The starting design was a 71-residue minibinder of three helices, modelled against a helical surface of a SAM domain-containing protein from Trichinella. Its first helix lay along that surface and supplied much of the interface, with the second helix beside it and the third making a smaller contribution.

Target sequence: MNESDSLCALEIAEHRRRILNKPLSHWNHIDLGYWLTSIGFGFCANEICQKLNYTGSVLLTITEEEIMNAGLPISEDLASVLYMEILLLQIYDCEAIMIKTLSNFIES

Starting binder sequence: MTASERELIEDQERWLAVVEARFDRLTEEEQRRFIARLEALRDYIDENREDPALRRRLVRRFRRFIRELRQ

Here is the predicted structure of the unmutated complex.
């Protein structure tokens, strides 16, 4: 029980460290599920990833209205928190892409 | 201009466009953190000496953008 919880936590921490090294457009539903868990939204990961069939490419352009109207089993307050996390993710994804392009340019 | 240089400039513009569209929705604390991150990246690029012309272009663009965000 505790060993299983420790292994799960380690897997989540490792995946969180890799989030900024993989473009959001390339996230599959497994990647998205790990990210949702890392921000405290693991309880609705199945609904988002499997039932709504969301992937990273959806998150690139999703709006607050789309989140609010998705039918997720969450309060309006939680939906607002989720959307703020998505905004930050979009910004950091583009930053990581820029940093990677710069690093490749310098190293070449 | 090489394809590599073009890609970098395009990535900069894409990132700045994403930031510009979303910045006002962030909290004041998040805005401060993000400006500090922009300044750190600007300074990192400014210390790069391998292509002075490209470096100046990227740095100038960040400098202008940061100034606009602070207004």

At the centre of the site, binder V18 and W15 covered target I91, C94, E95 and M98. Toward one end, binder L8, Y44 and their neighbours met a hydrophobic patch formed by target L102, F105 and I106. Toward the other, binder R22 and R25 lay over target L87 and reached polar partners nearby. All structures and binding outcomes described here were computed, and none was measured.

Round 1 began with the starting design as the working design, meaning the best so far, and made the swap V18S. In the binder's first helix, V18 had rested against target I91 and C94. Predicted affinity fell sharply, and the variant could not be placed on the target with confidence. Serine is smaller than valine and polar, so it probably left these nonpolar side chains poorly covered while burying a hydroxyl with no partner. Valine stayed.

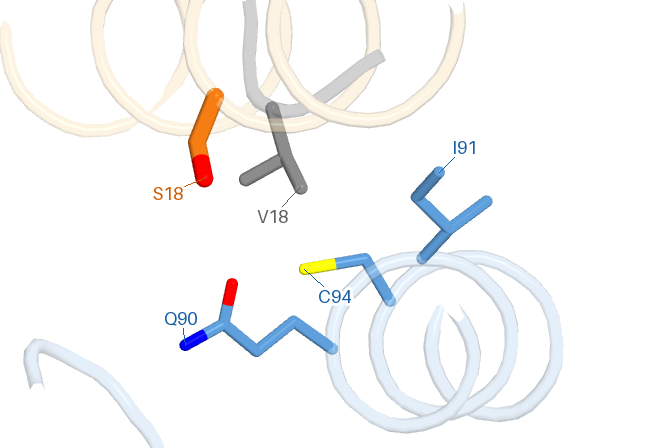
V18S laid onto the earlier design's pose, with the old side chain in gray, the new one in orange and target Q90, I91 and C94 in blue. Each close-up shows one of several predicted models, with close polar atoms joined by dashes; the text counts only contacts that most of the models share.

Round 2 tried R37T in the second helix, where the arginine had leaned on target Y92 and formed a salt bridge with target E95. The swap was expected to hurt binding and was dropped. No reliable pose emerged, but threonine has neither the reach nor the charge of arginine, which makes loss of the salt bridge a plausible cause.

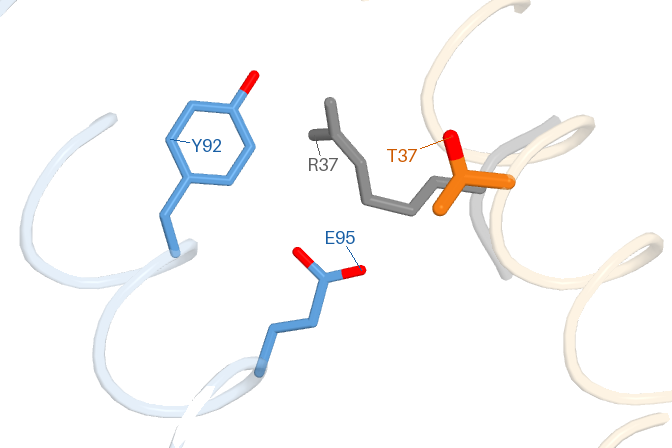
R37T superimposed on the earlier design's pose, beside target Y92 and E95.

In round 3 the swap was R22Q. This first-helix arginine had stretched across target L87, Q90 and I91 and made a hydrogen bond to Q90. Predicted affinity was lower, so arginine remained. The variant's position on the target was uncertain. Glutamine can still form hydrogen bonds, but it may be too short to cover the hydrophobic residues and reach Q90 at once.

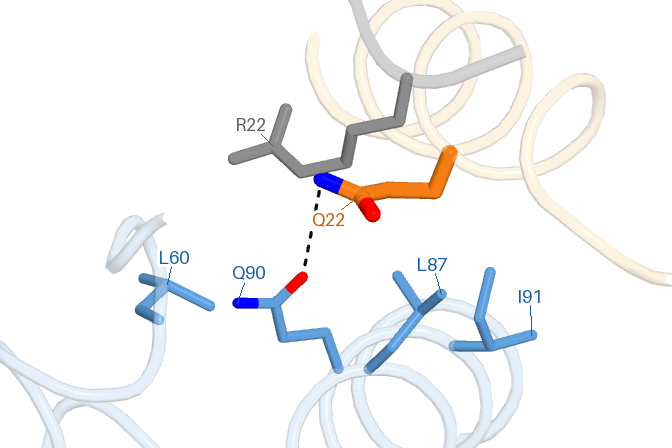
R22Q with target L60, L87, Q90 and I91.

Round 4 made N48Y at the end of the second helix, where the asparagine had touched target I106. Predicted affinity fell, and the swap was set aside. With no dependable model of the complex, the contacts offered no explanation, although a bulky ring may have been hard to accommodate at this edge of the site.

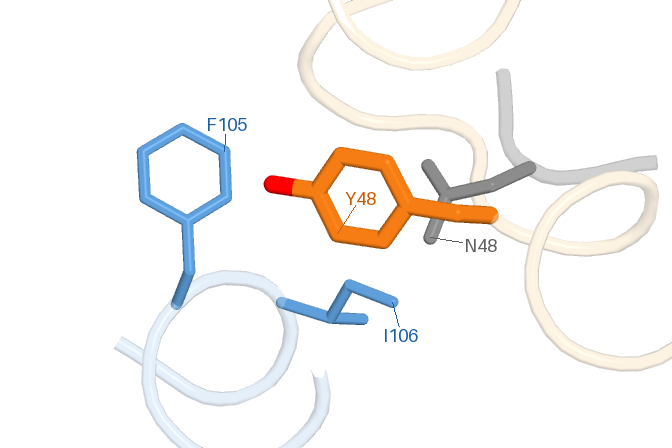
N48Y near target F105 and I106.

Round 5 returned to binder position 22 with R22M, again replacing the arginine that lay on target L87 and I91 and hydrogen-bonded to Q90. The variant had lower predicted affinity than the working design and was not kept. Its binding mode was unresolved. Methionine resembles the long nonpolar stem of arginine but lacks the charged tip, suggesting that hydrophobic contact alone was not enough here.

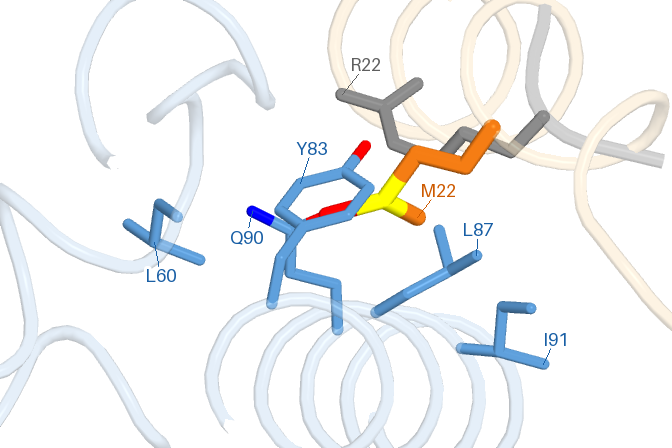
R22M among target L60, Y83, L87, Q90 and I91.

Round 6 introduced E30F early in the second helix, where the glutamate had sat against target L88. This was expected to hurt binding badly, and glutamate was retained. No trustworthy pose was found, so the cause was unclear. A rigid ring may have crowded the interface where glutamate could touch the leucine with its stem and turn its charge toward water.

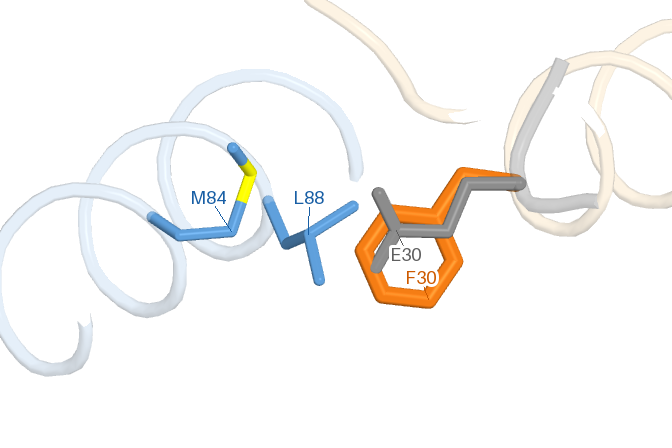
E30F laid onto the earlier design's pose, with target M84 and L88.

Round 7 tested W15F in the middle of the first helix. The tryptophan had covered target C94, E95 and M98. Predicted affinity rose sharply, and the variant became the working design. F15 touched the same target residues, while elsewhere binder D51 came against target F105 and binder L8 lost contact with target M98. Since the partners at position 15 were unchanged, the gain probably came from fit: the smaller ring may have let the helix settle more comfortably while still offering an aromatic face.

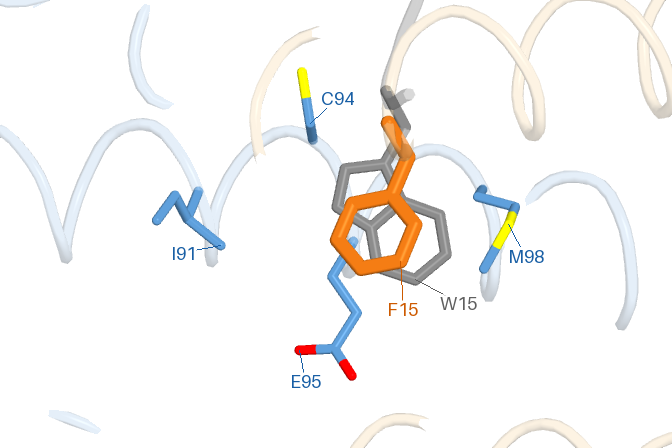
W15F against target I91, C94, E95 and M98.

Round 8 changed the same position again with F15L, removing the ring that lay on target C94, E95 and M98. Predicted affinity was far lower, and F15 stayed. The leucine variant had no well-defined placement. Leucine is hydrophobic too, but smaller and branched, so it probably could not fill the space as a flat ring did.

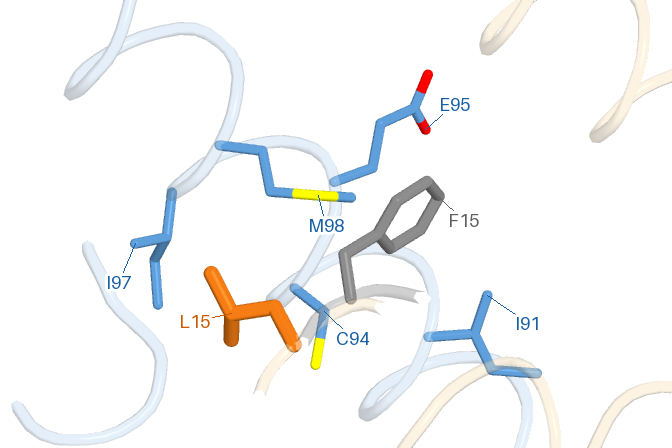
F15L with target I91, C94, E95, I97 and M98.

The swap in round 9 was R22L. In the working design, the arginine still rested on target L87 and I91 and hydrogen-bonded to target Q90. Predicted affinity fell steeply, and the swap was discarded without yielding a credible pose. Leucine suits nonpolar neighbours but cannot make that hydrogen bond. Together with the glutamine and methionine variants, this suggested that the position called for both length and a charged, hydrogen-bonding tip.

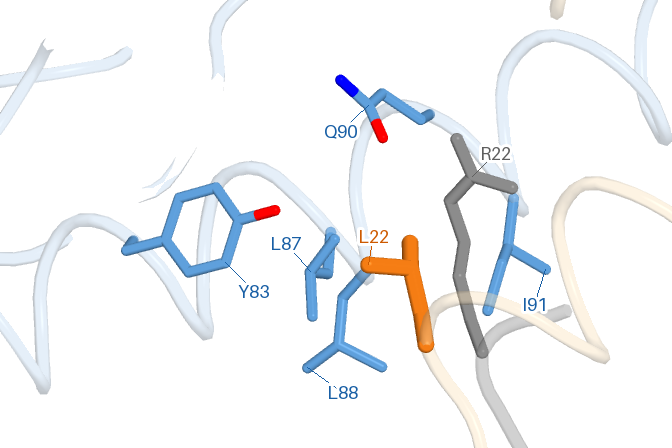
R22L overlaid on the earlier design's pose, among target Y83, L87, L88, Q90 and I91.

Round 10 made Q12R in the first helix, where the glutamine had touched target M98. Predicted affinity was much lower, so the working design kept Q12. The complex could not be modelled with confidence, leaving the reason open. One possibility is that a longer, positively charged side chain fitted poorly beside a methionine already surrounded by binder residues.

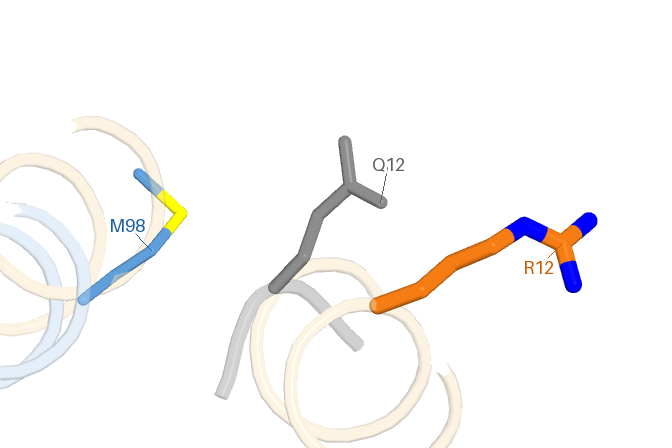
Q12R laid onto the earlier design's pose, next to target M98.

Round 11 tried R49V in the loop after the second helix, where the arginine had made no consistent contact with the target. The swap was expected to help binding and joined F15 in the working design. V49 only grazed target L102 and F105, and binder D51 lost its contact with F105. Such light contact did not fully explain the result. A small nonpolar residue may have been a better neighbour for the hydrophobic patch, or it may have altered how the loop sat.

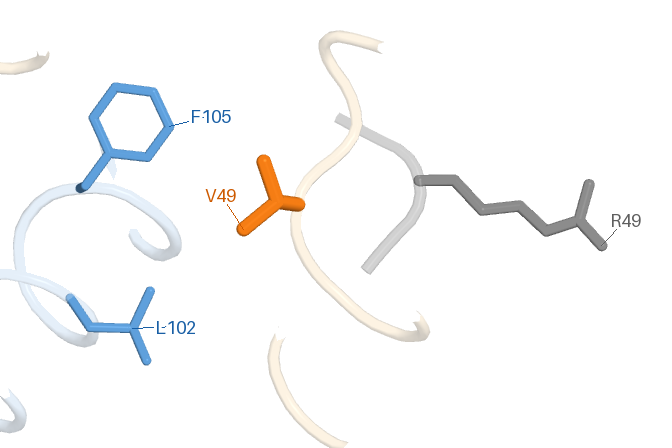
R49V near target L102 and F105, with the old binder laid onto the new pose.

Round 12 made F15W, putting tryptophan back where phenylalanine lay on target C94, E95 and M98, this time with binder V49 present. Predicted affinity fell, and F15 was kept. W15 held the same contacts and added a hydrogen bond to the backbone of target I91. Binder L26 also met I91, while binder L41 lost touch with target E95. As in round 7, the larger ring seemed to fit less well, and an added hydrogen bond apparently did not compensate.

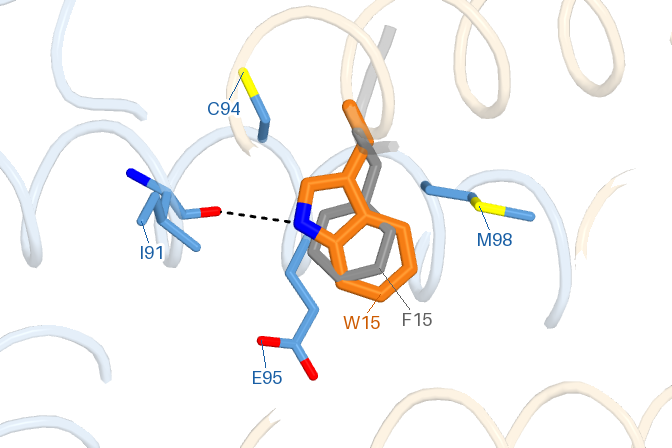
F15W beside target I91, C94, E95 and M98.

In round 13 the swap was F34I, at a second-helix position that had rested on target I91. Predicted affinity was higher, and I34 was carried forward with F15 and V49. The isoleucine lay against target Y92 instead. Binder L26 and E30 gained contact with target L88 and binder D11 with target T101, while binder L41 drew away from target M98. These scattered changes suggested that a less bulky side chain let the binder reseat itself along the target.

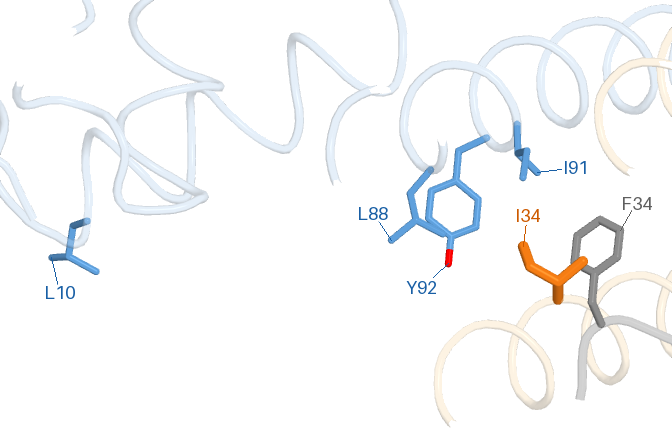
F34I with target L10, L88, I91 and Y92.

Round 14 tested I45E in the second helix, where the isoleucine had touched target L102. Predicted affinity was about the same, and the working design stayed as it was. E45 still met L102, and contacts appeared between binder S4 and target F105 and between binder L41 and target M98. The glutamate's stem probably stood in for isoleucine while its charge remained exposed to water.

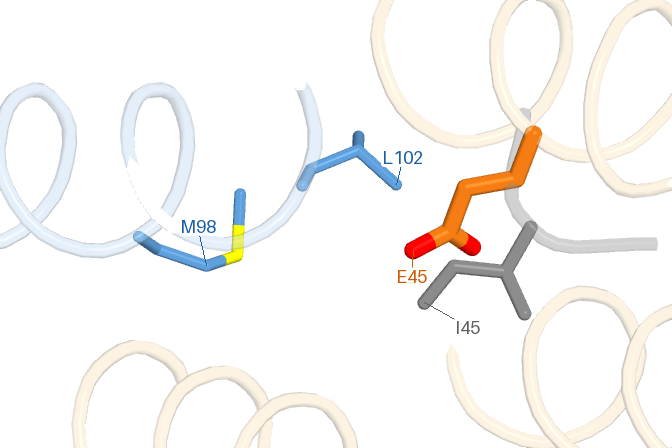
I45E beside target M98 and L102.

Round 15 made E7L near the start of the first helix, where the glutamate had lain against target T101. Predicted affinity hardly moved, and the swap was not adopted. L7 touched the same threonine, with no changes elsewhere. The position was probably too exposed for extra hydrophobicity to matter.

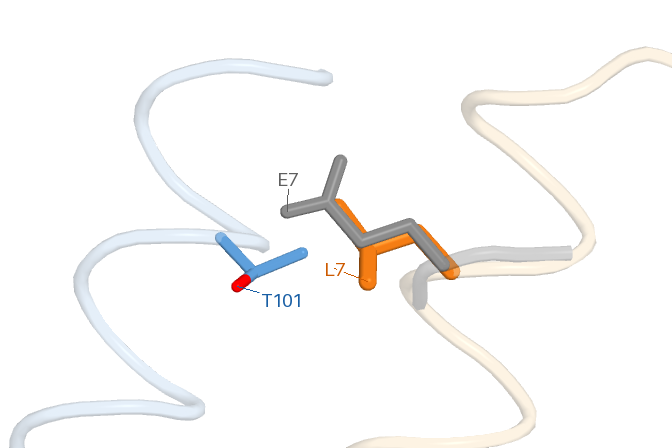
E7L next to target T101.

Round 16 tried R25L at the end of the first helix. The arginine had formed a salt bridge with target E64 and rested on target Y83 and L87. Predicted affinity held roughly level, so R25 remained. L25 kept only the contact with L87, and binder N48 lost its contact with target I106. The salt bridge may have contributed little, as is common for exposed charge pairs, or leucine's packing may have offset its loss.

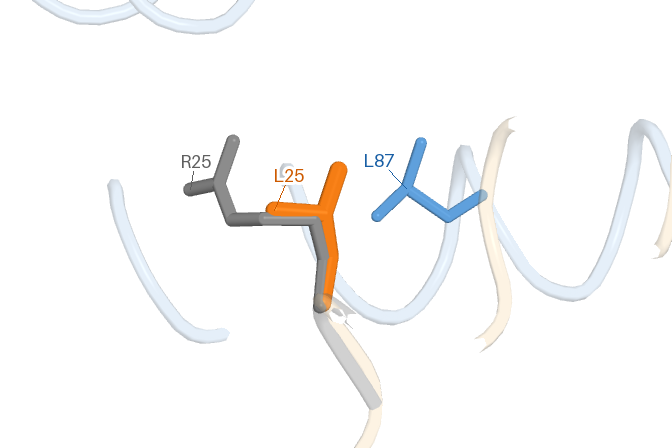
R25L with target L87, the old binder laid onto the new pose.

The best design overall was the working design from round 13, which carried W15F, R49V and F34I. Its predicted affinity was far higher than that of the starting design, and its interface was modelled with confidence.

Final binder sequence: MTASERELIEDQERFLAVVEARFDRLTEEEQRRIIARLEALRDYIDENVEDPALRRRLVRRFRRFIRELRQ

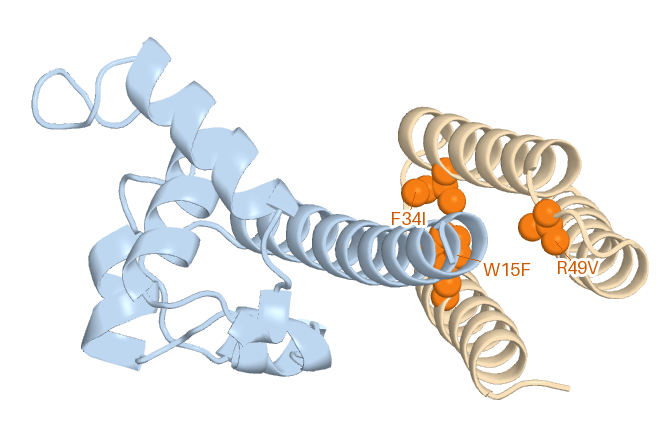
The whole final complex, with the target in pale blue, the binder in pale orange and the side chains changed by W15F, F34I and R49V as orange spheres.

For this target, the predictions favored closely fitted nonpolar side chains over the central stretch of target I91, Y92, C94 and M98. Binder position 15 did best with phenylalanine, tryptophan seeming too large and leucine too small. Valine was strongly preferred to serine at binder position 18, and isoleucine was preferred to phenylalanine at 34. Around this core, the predictions favored arginine at binder position 22, reaching target Q90, and at 37, pairing with target E95. Beside the hydrophobic patch at target L102 and F105, they preferred valine to arginine at binder position 49.

Binder positions 7, 25 and 45 each tolerated the one exchange tried between a charged and a nonpolar side chain. The changes to avoid, by these predictions, were shortening and neutralizing binder R22 or R37, putting a small polar residue at 18 or arginine at 12, and placing an aromatic ring at 30 or 48, even though hydrophobic target residues lay next to both.